# A Three-Helix Binder on a Mixed Strand-and-Loop Surface

How can one small protein satisfy a surface that is greasy in one place, polar in the next and acidic in a third? The target is a DUF11 domain-containing protein from Flavobacteriaceae. Its site combines strands bearing isoleucine, tyrosine and threonine with loops that carry proline, more isoleucine and several acids. Nonpolar side chains need nonpolar neighbors, while charged ones need a partner of opposite charge or access to water.

All structures and outcomes here are computed, with each sequence change judged by how a prediction model rates the modelled interface; none is measured.

Target sequence: MTKSVNNPTPLVGSQVTFSVVVTNNGPQDNTGVQVTDLLPSGYTYNSFTVSTGTYNSTTGLWTVGNLINGKSETLQLTGTVNTTGDYLNIAEVTAAGLPDPDSTPNNGVTTEDDYATATIIPTNQASDLSLTK

Starting binder, 72 residues: DEKLRRKKLAIKMADAEFSQFESAGVKFTKKQRKEFYKAMEIFVYAREEGSNKERKKASKDLQRKLAEYVNQ

Structure prediction before any mutation:
């Protein structure tokens, strides 16, 4: 799983978009794939897009569903950069199963990487109060 | 072992962060890279074995270091 942001040094009050790409490198298909990515307090949530499945902005749960061998799926999250807060955004694969005779989703992670992070360092034009010199 | 696995994961996560800022024109010294690798390993350990308080502290320490490197 990879995670990126379109501007790692944005102005406070501007919007940024995170892209999370989950890939099944195989050799097996996965079922019941879930990825969790909830924007932390440094952002105000605006919108999402998903290539498949559904996303809940309150819980951060992306229900990907089936992810066949060699396929990638993408979540994009757009948020406004707040003046303060936690800017380290984490995506984690929180469920993945195998399509075997016991089709019960297991709690094991079968992707290469369990989680990925992306951070911004916001810039603030209004913070220069040293003009009294 | 688990210590080695966490180290490898921390290096991969730190390199992803470096790559993103480098694409935006930021440069990191060898010293800064070494410091951030260690901070990321602490973050991974706190996430897997730590309390919520320890996880928040490790997250803040990572972000503080990155801000210092970017703003130099």
């Amino acid at each position: 799983m990879t995670k990126s942001v379109n501007n790692p040094t944005p102005l406070v009050g501007s919007q940024v978009t995170f892209s999370v790409v989950v890939t099944n490198n195989g050799p097996q298909d996965n079922t019941g794939v879930q990825v969790t990515d909830l924007l932390p307090s440094g952002y105000t949530y605006n919108s999402f897009t998903v290539s498949t499945g559904t996303y809940n902005s309150t819980t951060g749960l992306w229900t990907v569903g089936n992810l066949i061998n060699g396929k990638s799926e993408t979540l994009q999250l757009t948020g406004t950069v707040n003046t303060t807060g936690d800017y380290l955004n984490i995506a984690e694969v929180t469920a993945a199963g195998l399509p075997d005779p016991d089709s019960t989703p297991n709690n094991g992670v079968t992707t290469e990487d369990d989680y990925a992070t992306a951070t911004i360092i916001p810039t603030n034009q209004a913070s220069d109060l040293s003009l009294t010199k | 072992d688990e210590k080695l696995r966490r180290k490898k994961l921390a290096i991969k996560m730190a390199d992803a962060e470096f790559s993103q800022f480098e694409s935006a024109g930021v440069k990191f010294t060898k010293k800064q890279r070494k410091e951030f690798y260690k901070a990321m390993e602490i973050f991974v350990y706190a996430r897997e074995e730590g309390s919520n308080k320890e996880r928040k502290k490790a997250s803040k320490d990572l972000q503080r270091k990155l801000a210092e490197y970017v703003n130099q």

In the starting model, helix 1 of the binder crosses the target's Tyr115 to Thr119 strand, and its Phe21 reaches the target's Pro8, Thr9, Ile120 and Ile121. Helix 2 places Phe43 on the target's Leu88 and Arg47 beside Glu92. Helix 3 lays Leu66, Ala67 and Val70 against Ile121. This design is the first running best.

## Tyrosine 115 and the acidic rim

Step 1 changes arginine 47 to methionine, in helix 2. Computed binding stays about level, so the running best is kept. Arg47 packs on the target's Ile90 and Tyr115 and forms a salt bridge with Glu92; Met47 keeps only the Tyr115 packing. Methionine's nonpolar side chain may partly compensate for the lost charge pairing, though the contacts alone do not show why the balance is so even.

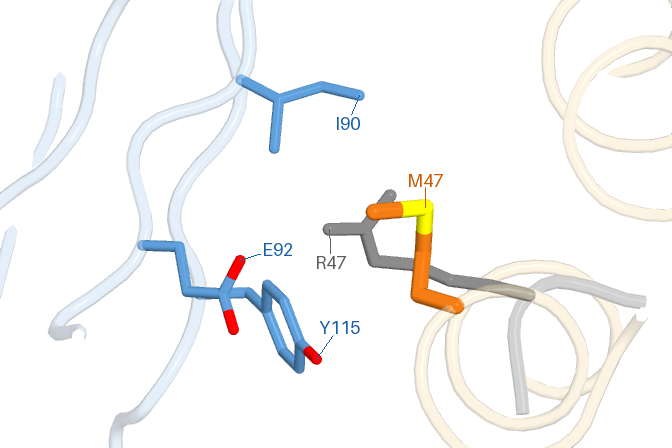
Arginine 47 to methionine, with the old side chain gray, the new one orange and the target's Ile90, Glu92 and Tyr115 blue. In every panel, a dashed line is a polar contact in that particular model; a bond that most other predictions lack is treated as absent in the text.

Step 2 pairs lysine 12 to arginine, in helix 1, with asparagine 52 to alanine, in helix 3. Predicted binding is stronger, and the pair is carried forward. Lys12 has no steady partner, whereas the Arg12 side chain hydrogen-bonds to the backbone of the target's Met1 and Tyr115. Residue 52 touches nothing steadily before or after. The new hydrogen bonds plausibly help, but the two substitutions are not separated.

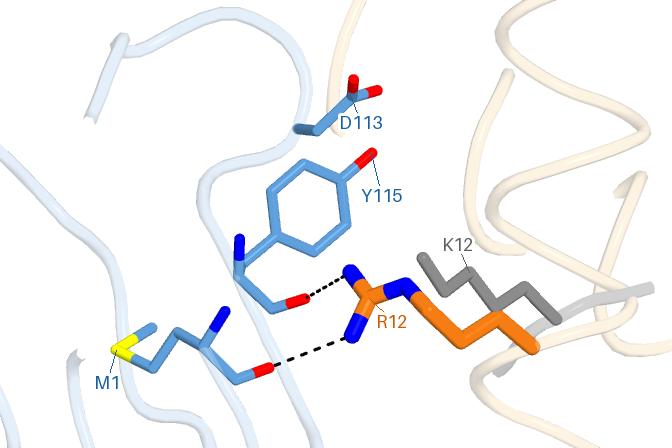
Lysine 12 to arginine, shown with the target's Met1, Asp113 and Tyr115.

Step 3 makes a single substitution in helix 1, leucine 9 to lysine. The modelled interaction gets stronger, and Lys9 joins the running best. Leu9 packs on the target's Tyr115; Lys9 still does, while also packing on Glu112 and hydrogen-bonding to the backbone of both residues. Arg12 now forms a salt bridge with Asp113, although the binder's Glu17 loses some of its hydrogen bonds along the strand. A positive charge probably suits this acidic stretch better than a purely nonpolar side chain.

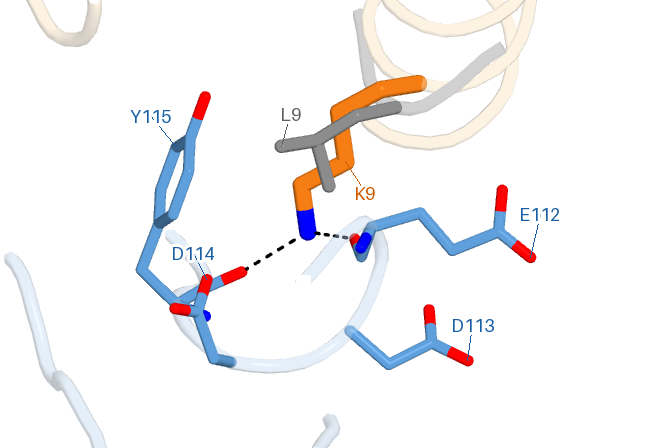
Leucine 9 to lysine, beside the target's Glu112, Asp113, Asp114 and Tyr115.

Step 4 combines arginine 47 to methionine with serine 59 to lysine, in helix 3. Together they are expected to reduce affinity, and the running best stands. Met47 packs on the target's Ile90, Glu92 and Tyr115 but gives up the salt bridge. Ser59, previously in only slight contact, becomes a lysine that pairs with Asp86 and packs on Leu88 and Ile90. Nearby, Phe43 moves its packing from Leu88 to Ile90, and Gln63 loses its contacts with Asp86 and Leu88. These rearrangements may offset the new salt bridge.

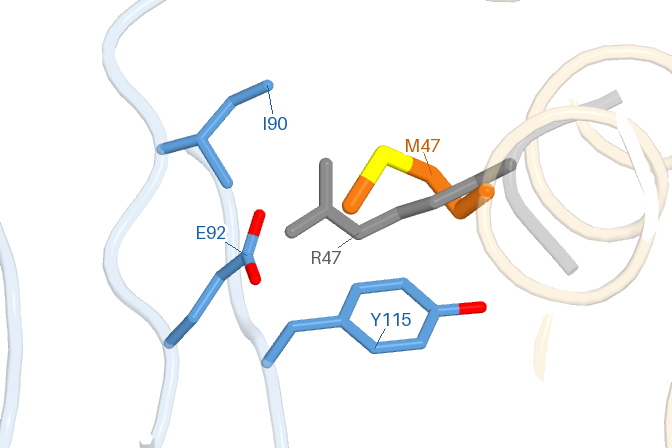
Arginine 47 to methionine, with the target's Ile90, Glu92 and Tyr115.

## The threonine strand and the nonpolar loops

Step 5 changes glutamate 17 to alanine and phenylalanine 21 to aspartate, both in helix 1. Computed binding goes down by a large margin, and neither is kept. Before the change, Glu17 packs on the target's Ala118 and hydrogen-bonds to the backbone of Thr119, while Phe21 packs on Pro8, Thr9, Ile120 and Ile121. Afterward the model no longer places the binder reliably, so no new contacts can be read. A charged aspartate is a poor match for those prolines and isoleucines, but the share due to each substitution is unknown.

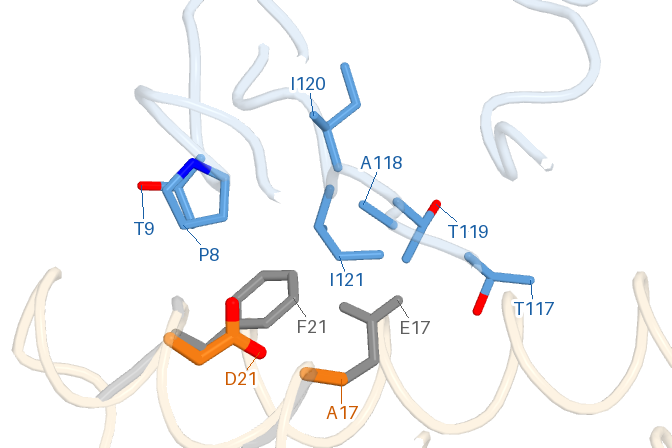
Phenylalanine 21 to aspartate and glutamate 17 to alanine, laid onto the earlier design's pose beside the target's Pro8, Thr9, Thr117, Ala118, Thr119, Ile120 and Ile121.

Step 6 joins alanine 10 to glycine with glutamate 17 to methionine, again in helix 1. The pair is expected to enhance affinity and becomes the running best. Residue 10 has no steady target contact in either form. Met17 exchanges Glu17's backbone hydrogen bond for packing across the target's Thr117, Ala118 and Thr119. Phe21 also gains packing on Thr119, and Gln63 shifts toward Thr119 from Asp86, Tyr87 and Leu88. A long nonpolar side chain plausibly suits this strand, although the glycine's effect is not isolated.

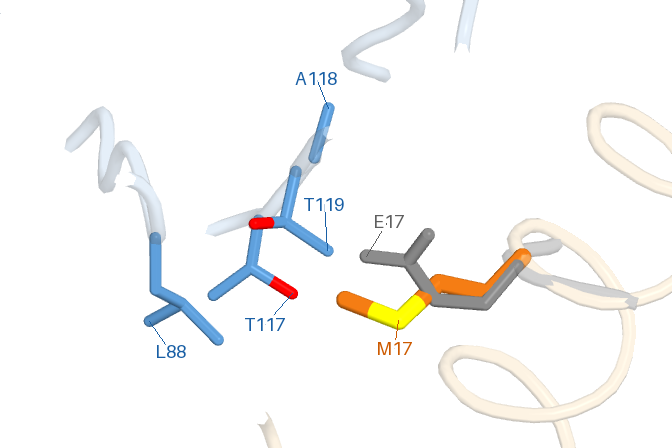
Glutamate 17 to methionine, with the target's Leu88, Thr117, Ala118 and Thr119.

Step 7 changes arginine 12 to lysine and arginine 47 to tyrosine. Predicted binding is essentially unchanged, so the running best stays in place. Lys12 preserves the salt bridge with the target's Asp113. Tyr47 replaces Arg47's salt bridge to Glu92 with a hydrogen bond, and packs on Ile90, Glu92 and Tyr115. The outcome fits these substitutes: one keeps the positive charge, and the other keeps both packing and a polar link.

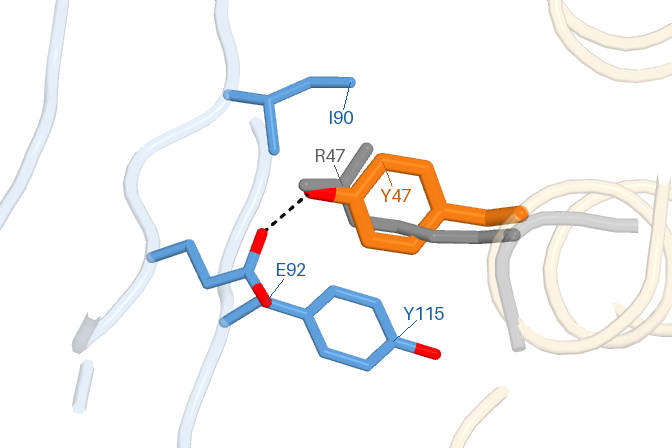
Arginine 47 to tyrosine, shown against the target's Ile90, Glu92 and Tyr115.

Step 8 tries lysine 9 to glutamate together with leucine 66 to isoleucine, in helix 3. The modelled interaction gets weaker, and both are set aside. Lys9's packing and backbone hydrogen bonds at Glu112 and Tyr115 disappear, leaving Glu9 close to the target's Asp113. Ile66 makes only marginal contact with Thr119 and Ile121, where Leu66 packs on Ile121. Repulsion between like charges is a likely contributor, though the isoleucine may matter too.

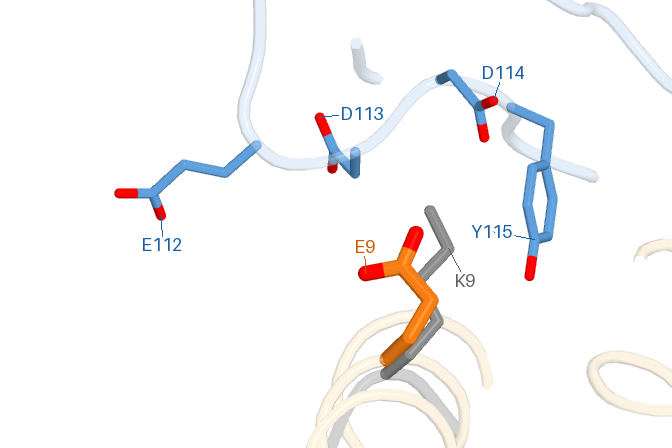
Lysine 9 to glutamate, near the target's Glu112, Asp113, Asp114 and Tyr115.

Step 9 pairs methionine 17 to leucine with leucine 66 to tyrosine. Predicted binding is much weaker, and the running best is retained. Leu17 packs on the target's Ala118 but no longer on Thr117 or Thr119; Tyr66 still packs on Ile121. Leucine's shorter reach may explain the lost strand packing, but the larger tyrosine could also contribute to the drop.

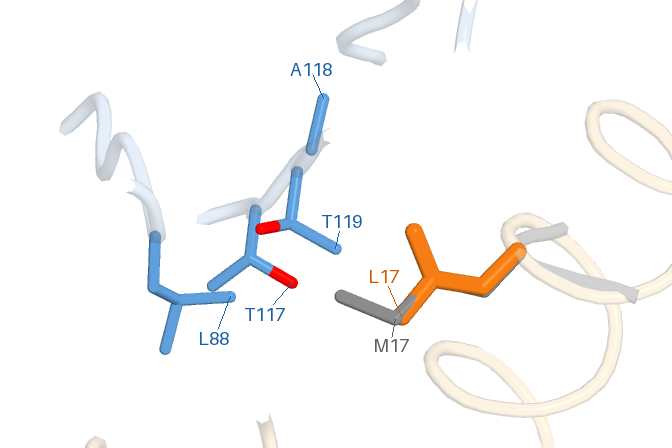
Methionine 17 to leucine, with the target's Leu88, Thr117, Ala118 and Thr119.

## Helix 2 and its neighbors

Step 10 changes arginine 47 to methionine and valine 70 to isoleucine, the latter in helix 3. Computed binding falls sharply, and the pair is not adopted. The binder settles in a different pose: Met47 packs on the target's Thr84 and Tyr87, and its backbone hydrogen-bonds to Thr84. Ile70 has no steady contact, whereas Val70 packs on Ile121. The contacts do not explain why such modest changes shift the whole binder.

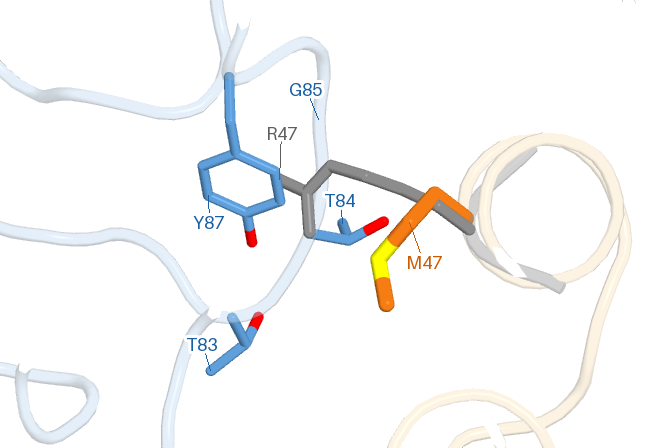
Arginine 47 to methionine, with the old binder laid onto the new pose near the target's Thr83, Thr84, Gly85 and Tyr87.

Step 11 combines glutamine 20 to glutamate, in helix 1, with phenylalanine 43 to aspartate, in helix 2. This is expected to reduce affinity, leaving the running best as it was. Glu20 keeps its packing on the target's Ser4 and its hydrogen bond to the backbone of Val5, but loses the one to Lys3. Phe43 packs on Leu88, Ile90 and Thr117; Asp43 has no steady contact. Putting a small charged side chain in place of a large aromatic one probably costs nonpolar packing.

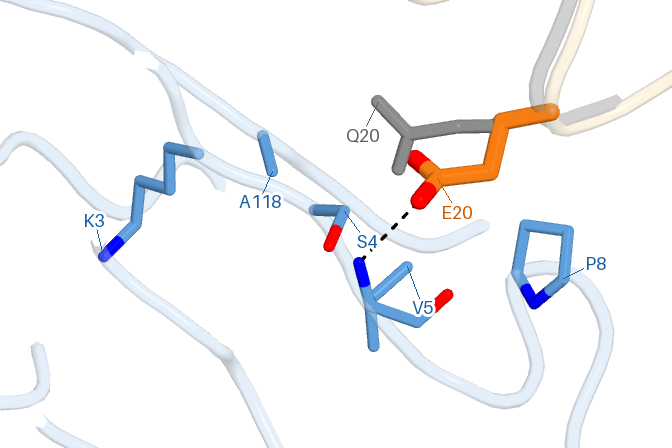
Glutamine 20 to glutamate, with the target's Lys3, Ser4, Val5, Pro8 and Ala118.

Step 12 changes phenylalanine 21 to glutamate and glutamine 63 to tryptophan. The modelled interaction becomes far weaker, and the running best holds. Phe21 packs on the target's Pro8, Thr9, Thr119, Ile120 and Ile121, while Gln63 packs on Thr119 and hydrogen-bonds to it and to the backbone of Ile120. With both replaced, the binder's placement is too uncertain to interpret. Glutamate's charge is ill suited to Phe21's nonpolar surroundings, but tryptophan's part cannot be separated.

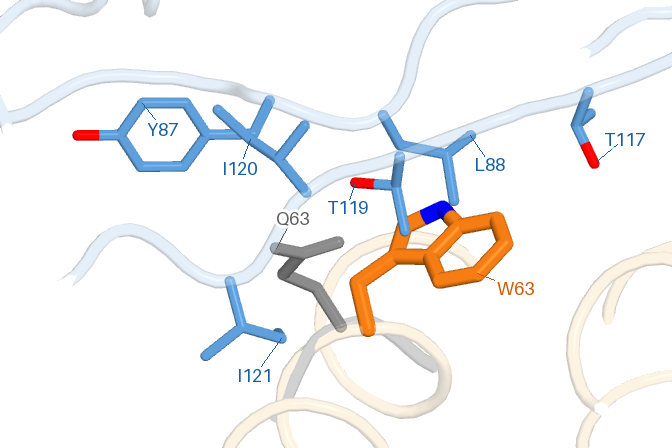
Glutamine 63 to tryptophan, laid onto the earlier design's pose beside the target's Tyr87, Leu88, Thr117, Thr119, Ile120 and Ile121.

## The terminal strand and the isoleucine patch

Step 13 joins glutamine 20 to glutamate with arginine 47 to methionine. Computed binding barely moves, and the running best remains. Glu20 packs on the target's Ser4, Val5 and Pro8 and keeps its hydrogen bond to the backbone of Val5. Met47 packs on Ile90 and Tyr115 without the Glu92 salt bridge. Since Glu20 is tolerated here, the decline in step 11 more likely comes from Asp43.

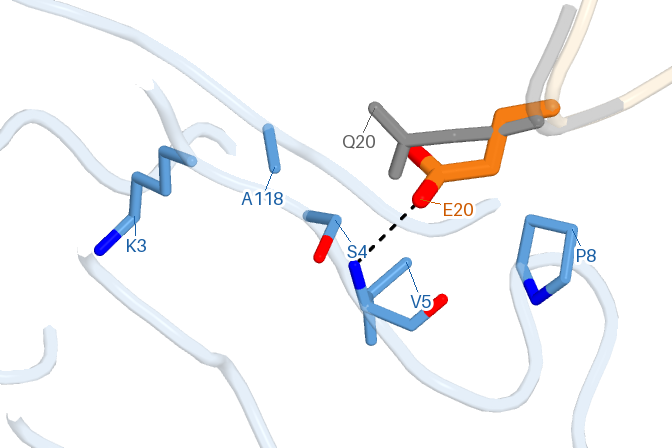
Glutamine 20 to glutamate, shown with the target's Lys3, Ser4, Val5, Pro8 and Ala118.

Step 14 changes leucine 66 to methionine and valine 70 to threonine, both in helix 3. Predicted binding is about the same, so neither is carried forward. All four side chains, old and new, pack on the target's Ile121. That shared packing is a reasonable explanation for the even result.

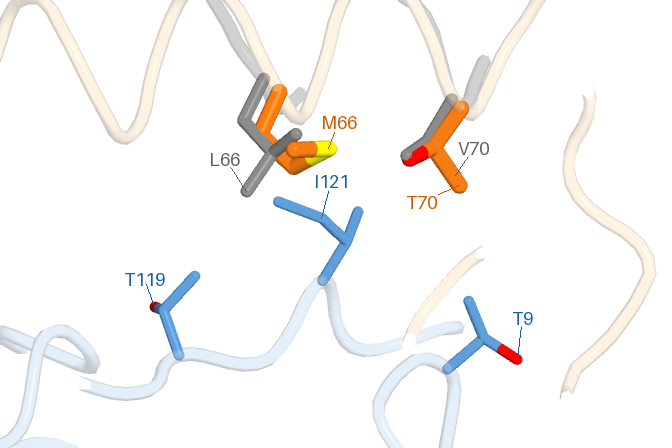
Valine 70 to threonine and leucine 66 to methionine, around the target's Thr9, Thr119 and Ile121.

Step 15 pairs phenylalanine 43 to isoleucine with serine 59 to lysine. Predicted binding is far weaker, and the running best is unchanged. Ile43 loses Phe43's packing on the target's Leu88, Ile90 and Thr117, and Met17 loses its packing on the strand. Lys59 gains a salt bridge with Asp86 and packs on Leu88, evidently without making up the difference. Isoleucine is nonpolar but smaller than phenylalanine, so size may matter here.

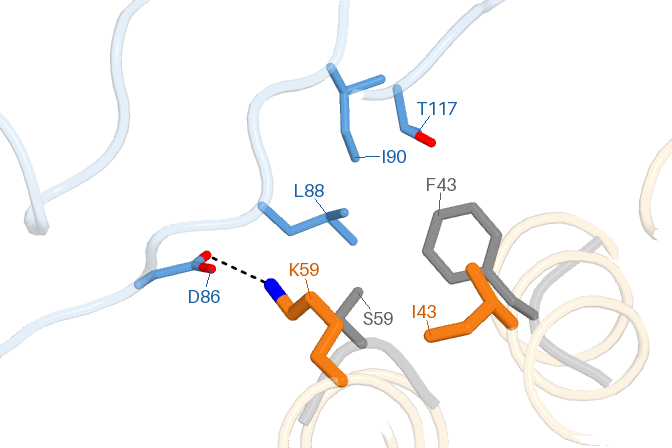
Phenylalanine 43 to isoleucine and serine 59 to lysine, with the target's Asp86, Leu88, Ile90 and Thr117.

Step 16 changes lysine 9 to valine and glutamate 48, in helix 2, to tryptophan. The pair is expected to reduce affinity, and it is not kept. Val9 packs on the target's Tyr115 but loses Lys9's contacts with Glu112 and its hydrogen bonds. Trp48 packs on Glu112, giving up Glu48's packing and hydrogen bond at Tyr115. Arg5 gains a salt bridge with Asp113, yet the loss of polar links probably outweighs it.

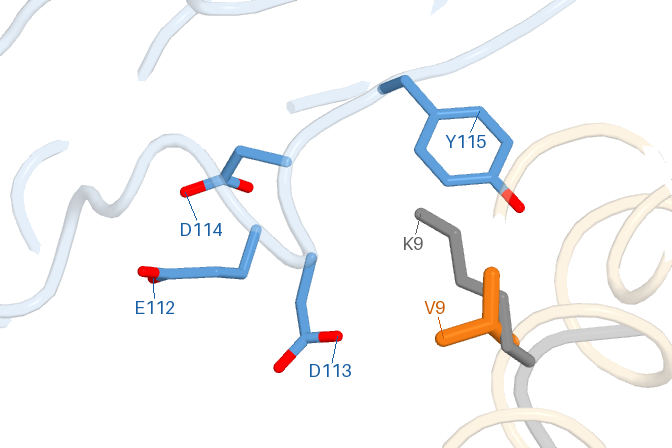
Lysine 9 to valine, beside the target's Glu112, Asp113, Asp114 and Tyr115.

The best design overall is therefore the one reached in step 6. It carries Lys9, Gly10, Arg12, Met17 and Ala52, and its predicted binding is far stronger than the starting design's.

Final binder: DEKLRRKKKGIRMADAMFSQFESAGVKFTKKQRKEFYKAMEIFVYAREEGSAKERKKASKDLQRKLAEYVNQ

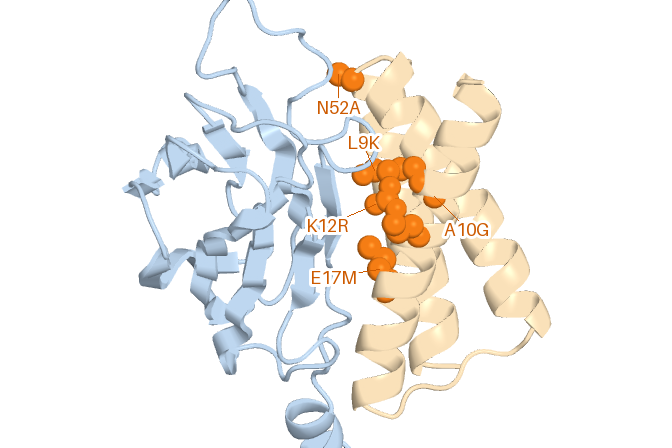
The whole final complex, with the target pale blue, the binder pale orange and the side chains that differ from the start shown as orange spheres.

## What this target wants from a binder

The predictions favor a positive charge facing the target's Glu112 to Asp114 loop. Lysine at position 9 has the clearest support, because it was tested alone; glutamate and valine there both appear in weaker pairs. At position 12, arginine arrives in a favorable pair, and lysine seems an acceptable substitute.

Against the Thr117 to Thr119 strand, position 17 favors methionine. Alanine and leucine occur there only in much weaker pairs, so their own costs remain uncertain. Position 21 appears to need phenylalanine beside Pro8, Ile120 and Ile121, and acids are best avoided. Position 43 likewise favors phenylalanine against Leu88 and Ile90; aspartate is the likelier culprit in its pair, while isoleucine's share is less certain.

Other positions are more forgiving. Position 47 accepts arginine, methionine or tyrosine in some settings, and position 20 accepts glutamine or glutamate. Facing Ile121, Leu66 and Val70 can together become methionine and threonine, but isoleucine or tyrosine at 66 and isoleucine at 70 come with weaker predictions. Glutamine 63 is best left alone, since tryptophan was tried only in a pair that failed badly. Lysine 59 is a caution: it gains a salt bridge with Asp86, yet both pairs containing it are predicted to bind less well. A new charge pair is worth having only if the surrounding packing survives.